Engineer: The binder covers an exposed strand, neighbouring helices and arginine-rich loops on a bacterial SprT-like domain-containing protein.

The target sequence is: MSHNILITNLANHVFKILKQSKLFFRPMQRQKPVPKSARNFRLAYTNLKTGLICIDILTPRKRQPKKPSAVLRIIAHEIAHHQKPPYKQRFRGRIINRQHYPKFYKQVNKNIEKIKKDSLLGQYFK

The starting 66-residue minibinder is: QEDDYTDEEVVELLLEANREPGYFVAFPSPAAYERAHRIKGYSEESVRQYREWIRAYLRDNGEDDQ

Structure prediction before any mutation:
């Protein structure tokens, strides 16, 4: 089974156990290795309007298959943005989208615990 | 890995990461991410929760994914 097919199947199983019928997964398009001089790089993103969850399924520098447990943690994180949505707040003269607030992280942890307790998905955390 | 970002660079990275709802960006270090969140006014509870999440992720994924 190819890495892409495996990860897609895992993502769809996560959507099922977390009751996220509107979400769908796509692997990020081909990316070059992250250069050593890079200050940041994107691991994933989600579109709150369409339900897209897009994840780089390869390691940033060596472009090897990312471990399923690492991908599952990213999926749990991106799903949590749909469960605990960003809210807008005025802060120091700017409108900030507050994304990573405490209840968001609590939701990420809840998602991860459900994944770990699942008979199929939990095996990747052993 | 030492964090050599200036405060202005950290703010720019945080604003860029905040443009897309649900955007997830790996900073070069957990310390840079923590500083960016403090600059945005996130609580120490949020910073601590990020630190625990990134530690678990790095443990599963290895150092090469930093």
């Amino acid at each position: 089974m190819s890495h892409n097919i495996l990860i897609t199947n895992l993502a769809n199983h996560v959507f099922k156990i977390l009751k996220q019928s509107k979400l769908f997964f796509r692997p990020m398009q081909r990316q070059k290795p992250v250069p050593k001089s890079a200050r940041n790089f994107r691991l994933a993103y989600t579109n709150l309007k369409t339900g897209l969850i897009c994840i780089d399924i390869l390691t940033p520098r060596k472009r090897q298959p990312k471990k399923p447990s690492a991908v599952l943690r990213i999926i749990a994180h991106e799903i949590a943005h749909h469960q605990k949505p960003p809210y807008k707040q005025r802060f120091r003269g700017r409108i900030i989208n507050r994304q990573h607030y405490p209840k968001f992280y609590k939701q990420v942890n809840k998602n991860i615990e459900k994944i770990k307790k699942d008979s199929l998905l939990g095996q990747y955390f052993k | 890995q030492e964090d050599d970002y200036t405060d202005e660079e950290v703010v720019e990275l945080l604003l860029e990461a905040n443009r897309e709802p649900g955007y997830f960006v790996a900073f070069p270090s957990p310390a840079a991410y923590e500083r960016a969140h403090r600059i945005k006014g996130y609580s120490e509870e949020s910073v601590r929760q990020y630190r625990e999440w990134i530690r678990a992720y790095l443990r599963d994924n290895g150092e090469d994914d930093q």

Analyst: The structures and binding effects here are all computed, so treat them as plausible estimates rather than measurements. Each design is compared with its parent, the best design so far.

Engineer: Binder Tyr5, in a loop, rests against target Arg39 and hydrogen-bonds to its backbone. What does Y5Q do?

Analyst: Predicted affinity falls. Gln5 cannot be placed reliably, but the ring probably gives the arginine a flat surface that glutamine lacks.

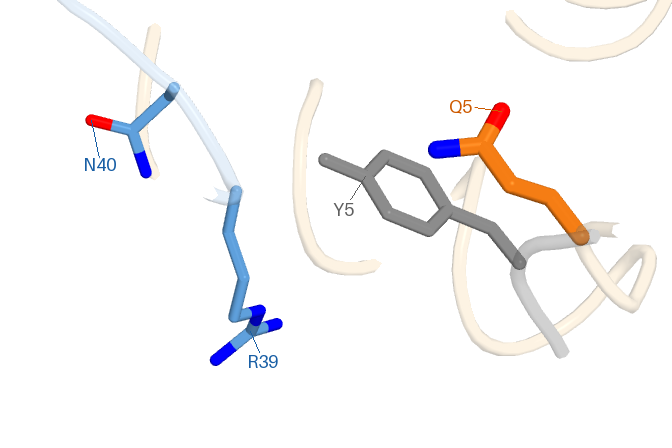
Y5Q beside target Arg39 and Asn40, with the old side chain gray, the new one orange and target residues blue. The close-ups each come from a single predicted structure, whose polar contacts are dashed; only those that persist from model to model count as bonds in the text.

Engineer: Ser46, in the binder's third helix, hydrogen-bonds to the backbone of target His100. How about S46F?

Analyst: That design is predicted to bind far worse, and its pose is uncertain. Phenylalanine has no hydroxyl for that bond and may be too large for the space.

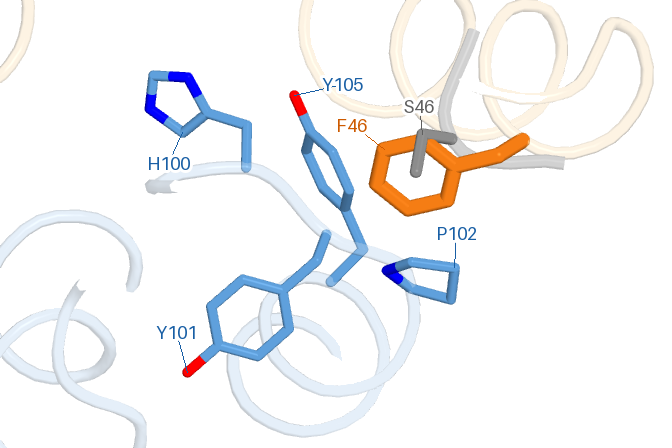
S46F laid onto the parent's pose, with target His100, Tyr101, Pro102 and Tyr105.

Engineer: On the same helix, Tyr50 lies against target Tyr105. And Y50E?

Analyst: It is a poorer predicted binder. There is no dependable pose, though trading aromatic packing for a charge that prefers water is a plausible cost.

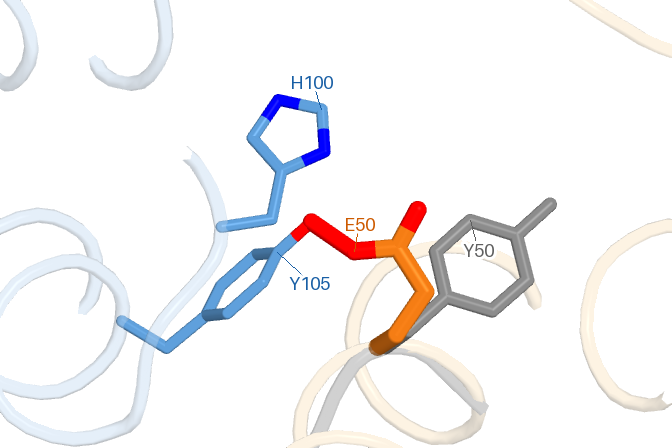
Y50E with target His100 and Tyr105.

Engineer: Further along, binder Arg59 sits near another positive charge, target Arg73. What happens with R59F?

Analyst: It is expected to be a much weaker binder. Its placement is unresolved, and the contacts don't explain why removing an apparent repulsion should hurt.

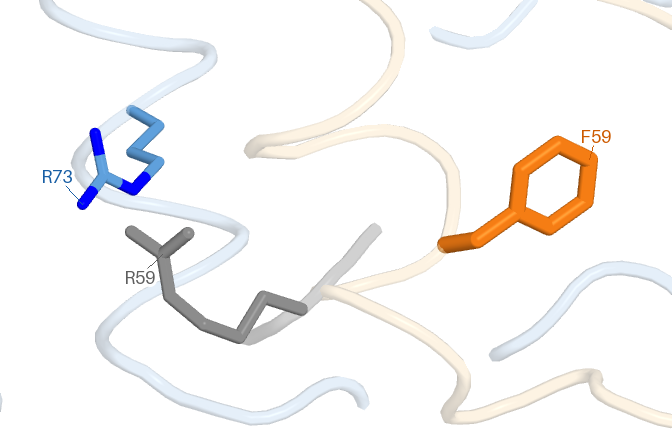
R59F laid onto the parent's pose, with target Arg73.

Engineer: Glu20, in a binder loop, forms a salt bridge with target Arg42. What about E20L?

Analyst: It underperforms in silico, so the starting design remains the parent. The new geometry is uncertain, but losing the charge pair is a likely cause.

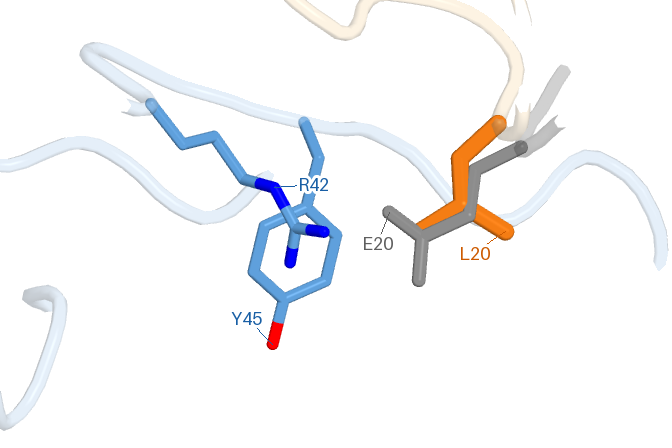
E20L with target Arg42 and Tyr45.

Engineer: Lys40, in the binder's second helix, touches target Ile96, and its backbone hydrogen-bonds to target Arg98. How does K40L fare?

Analyst: Predicted affinity rises, and this becomes the parent. Leu40 keeps the backbone bond without the Ile96 contact. Elsewhere, binder Asn18 gains contacts with target Asn97 and Gln99, while binder Glu9 loses its salt bridge to target Arg39. The benefit may come from removing a positive charge near the target's arginines.

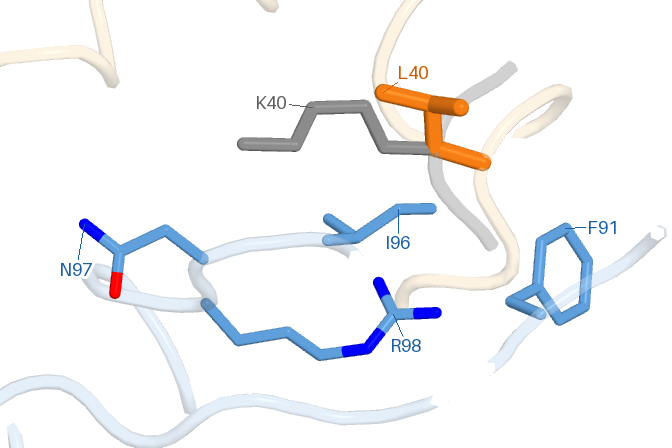
K40L with target Phe91, Ile96, Asn97 and Arg98.

Engineer: Asp60, in the binder's third helix, meets target Ser69 and Ala70 and forms a salt bridge with Arg73. And D60E?

Analyst: Predicted affinity is about the same, so Asp60 stays. Glutamate keeps the bridge and hydrogen-bonds to target Lys67, Ser69 and Ala70, but binder Tyr57 loses its bond to target Lys66. Either acid seems to serve.

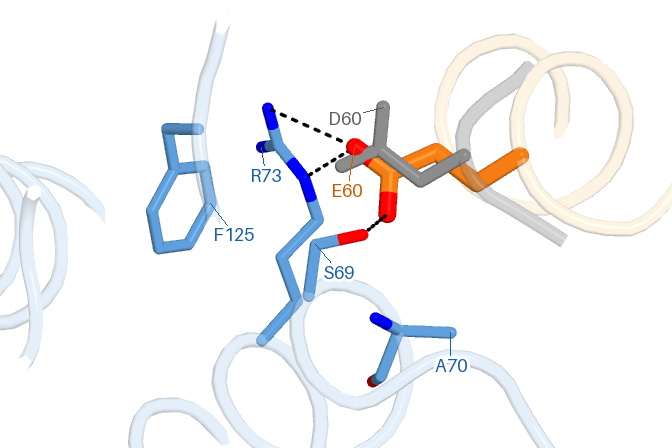
D60E with target Ser69, Ala70, Arg73 and Phe125.

Engineer: On the binder's strand, Tyr23 leans on target Arg42. What does Y23Q give?

Analyst: A better predicted binder, which is carried forward. Gln23 hydrogen-bonds to Arg42, and neighbouring binder Phe24 gains contact with target Ala44. A slimmer polar partner may suit that arginine and let the strands settle together.

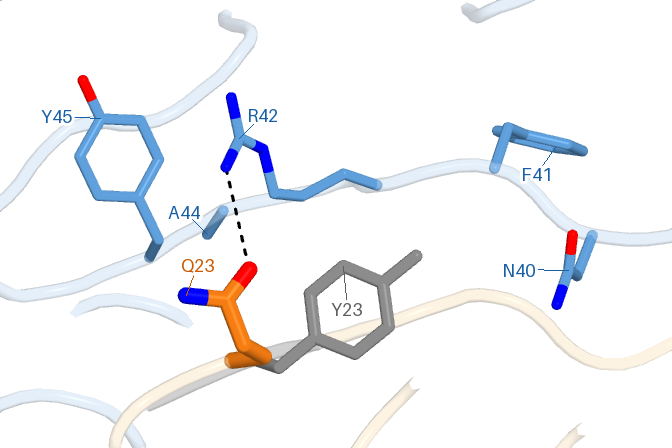
Y23Q with target Asn40, Phe41, Arg42, Ala44 and Tyr45.

Engineer: Tyr33, in the binder's second helix, hydrogen-bonds to target His100 and Tyr105. How about Y33D?

Analyst: The design is predicted to bind worse. Asp33 makes no lasting contact with the target, probably because it is too short to reach either partner.

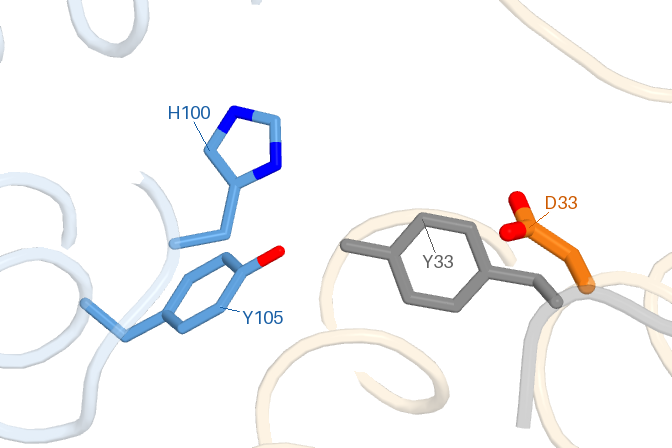
Y33D with target His100 and Tyr105.

Engineer: Glu63, in the binder's tail, touches target Pro60. What follows from reversing its charge with E63K?

Analyst: Predicted affinity hardly moves, and the parent stays. Lys63 finds no steady partner, and binder Asp64 loses contacts with target Arg61 and Lys62. Binder Glu45 gains a salt bridge to target Lys106, which may compensate, or the tail may simply matter little.

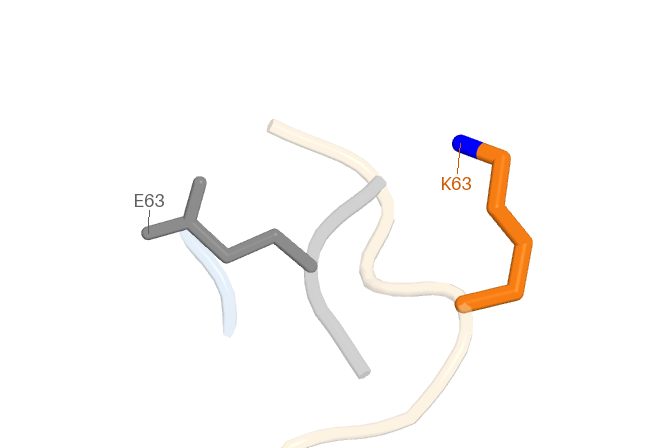
E63K with the parent laid onto the new pose and no target residue near enough to draw.

Engineer: Binder Leu40 holds target Arg98 through its backbone. What does L40E do?

Analyst: It performs about like the parent in silico, so leucine remains. Glu40 keeps the backbone bond and adds a salt bridge with target Arg94. The cost of shedding water may offset that pairing.

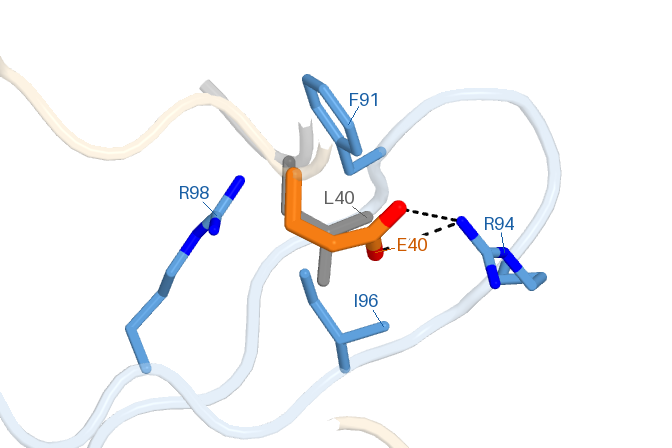
L40E with target Phe91, Arg94, Ile96 and Arg98.

Engineer: Asn61, at the end of the binder's third helix, sits against target Ala70. And N61D?

Analyst: This one is expected to be a weaker binder. Asp61 only grazes target Thr59, Pro60, Lys66 and Ala70. Its charge may be partly shielded from water without gaining a firm partner.

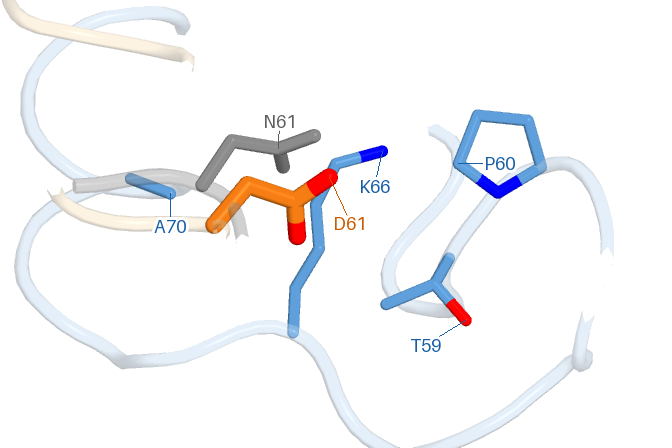
N61D with target Thr59, Pro60, Lys66 and Ala70.

Engineer: Earlier in that helix, Gln49 lies across target Pro102 and Tyr105. How does Q49E compare?

Analyst: It is predicted to bind about equally well and is not kept. Glu49 still touches Tyr105 but exchanges the Pro102 contact for a hydrogen bond to target Asn109, apparently an even trade.

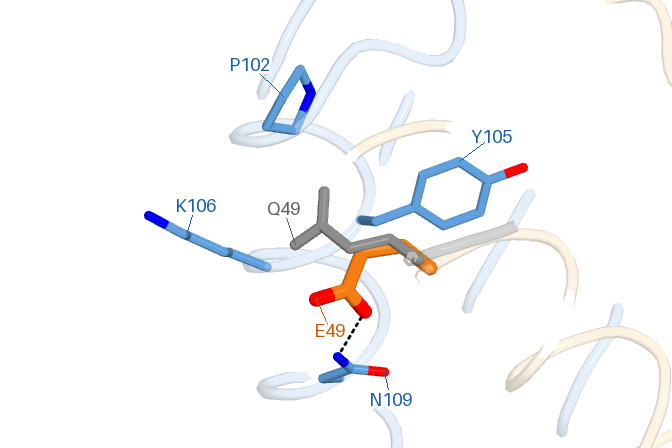
Q49E with target Pro102, Tyr105, Lys106 and Asn109.

Engineer: Back at binder Leu40, with its backbone bond to target Arg98, what about L40V?

Analyst: Predicted affinity is essentially level, leaving the parent in place. Val40 keeps the bond and touches target Phe91. Since leucine, glutamate and valine behave alike, the absence of lysine probably matters more than the replacement.

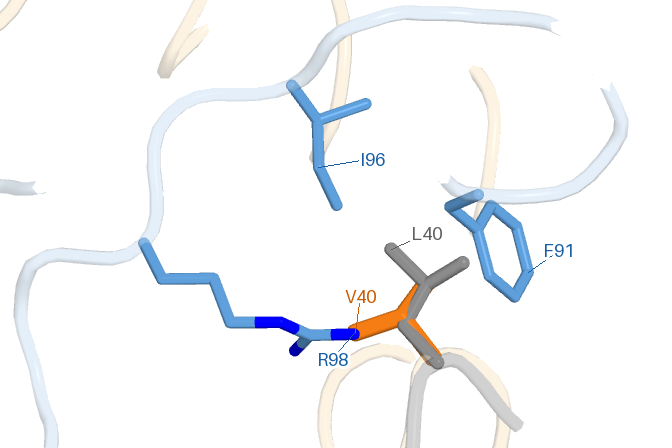
L40V with target Phe91, Ile96 and Arg98.

Engineer: Binder Gln49 still rests on target Pro102 and Tyr105. What happens with Q49L?

Analyst: It outperforms the parent in silico and replaces it. Leu49 keeps both contacts and adds target Lys106, which also forms a salt bridge with binder Glu45. Binder Ser46 and Trp53 gain contacts with target Tyr101 and Val108, respectively. Leucine probably suits the patch of rings and lysine carbons better than polar glutamine or glutamate.

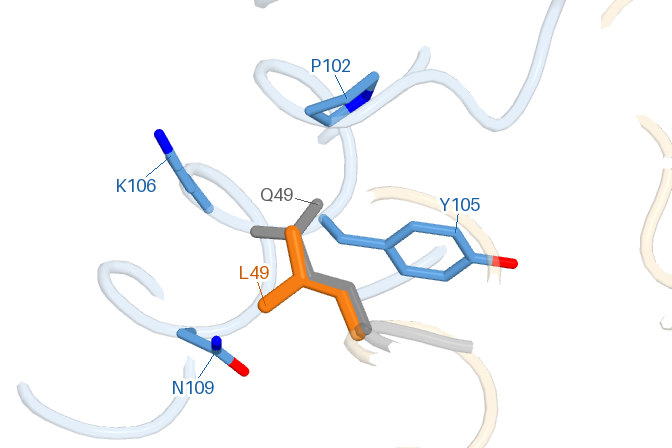
Q49L with target Pro102, Tyr105, Lys106 and Asn109.

Engineer: One helical turn on, binder Trp53 contacts target Arg73, His77 and Val108. And W53F?

Analyst: It is a comparable predicted binder, so tryptophan stays. Phe53 retains those partners and adds target Tyr105 and Ile112, suggesting that either aromatic side chain can fill the site.

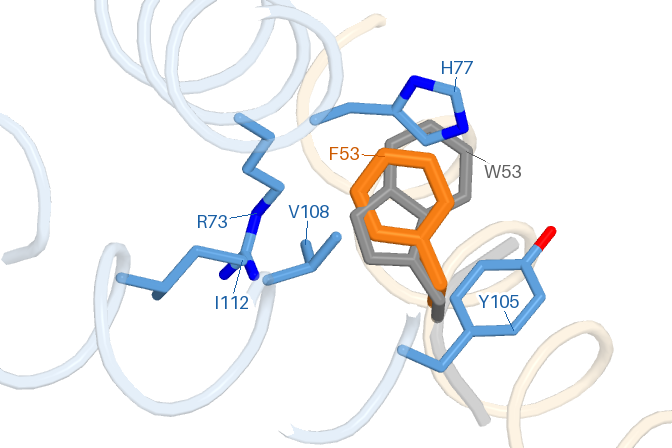
W53F with target Arg73, His77, Tyr105, Val108 and Ile112.

Engineer: In this parent, binder Asn61 touches target Lys66 and Ala70. What does N61L do?

Analyst: Predicted affinity shows little change, and the substitution is not adopted. Leu61 keeps only the Lys66 contact. The amide seems dispensable, which points to charge as aspartate's problem here.

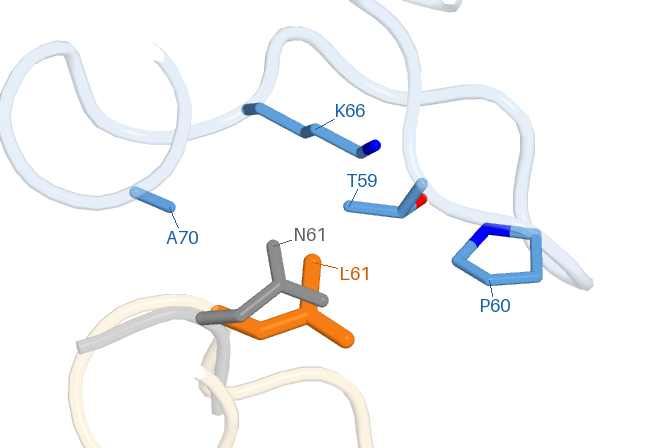
N61L with target Thr59, Pro60, Lys66 and Ala70.

Engineer: Phe24, on the binder's strand, pairs backbone to backbone with target Leu43 and Ala44, and nestles among them, Ile74 and His77. How about F24W?

Analyst: Predicted affinity falls. Trp24 holds only Leu43, and binder Gln23 loses its hydrogen bond to target Arg42. The larger ring probably fits the pocket poorly and disturbs the strand pairing.

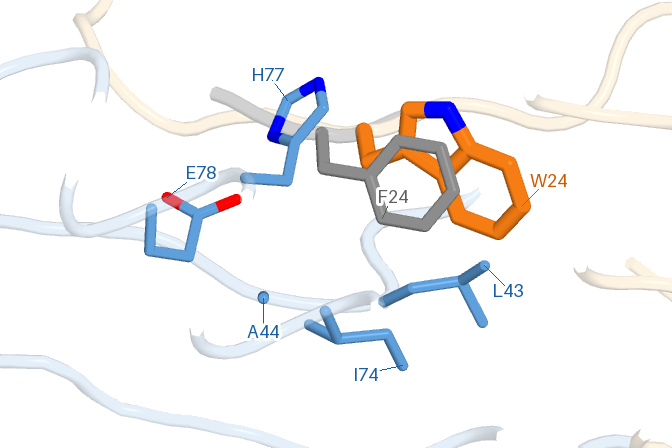
F24W with target Leu43, Ala44, Ile74, His77 and Glu78.

Engineer: Which design comes out best overall?

Analyst: The one carrying Y23Q, K40L and Q49L, which is expected to be a far stronger binder than the start and has a confidently modelled interface.

Its sequence is: QEDDYTDEEVVELLLEANREPGQFVAFPSPAAYERAHRILGYSEESVRLYREWIRAYLRDNGEDDQ

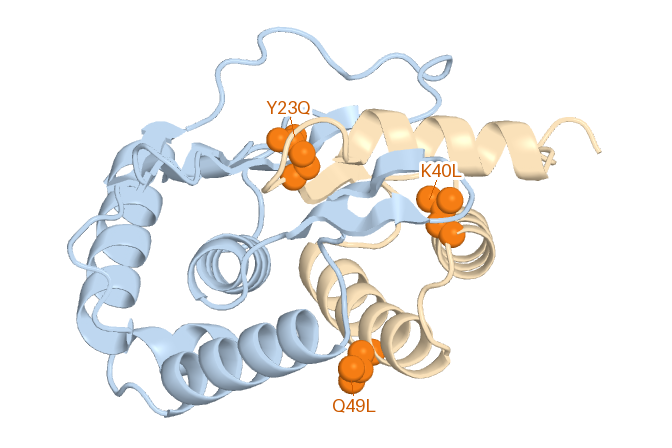
The final complex, with the target pale blue, the binder pale orange and the side chains changed by Y23Q, K40L and Q49L as orange spheres.

Engineer: So what does this target want from a binder?

Analyst: The predictions favor a binder strand paired with the target's, with Phe24 in the adjoining pocket and polar Gln23 facing target Arg42. Around target His100 to Lys106, they favor the binder's long-reaching Tyr33, small Ser46, nonpolar Leu49 and aromatic Tyr50. Near target Arg73, either tested aromatic works at binder position 53, and either acid at 60. Binder position 40 bonds through its backbone and does better with leucine, valine or glutamate than with lysine.

They also favor keeping the binder's Tyr5, Glu20 and Arg59. They argue against extra bulk at binder positions 24 and 46, and against acids at 33, 50 and 61, even though the target's surface is rich in positive charge.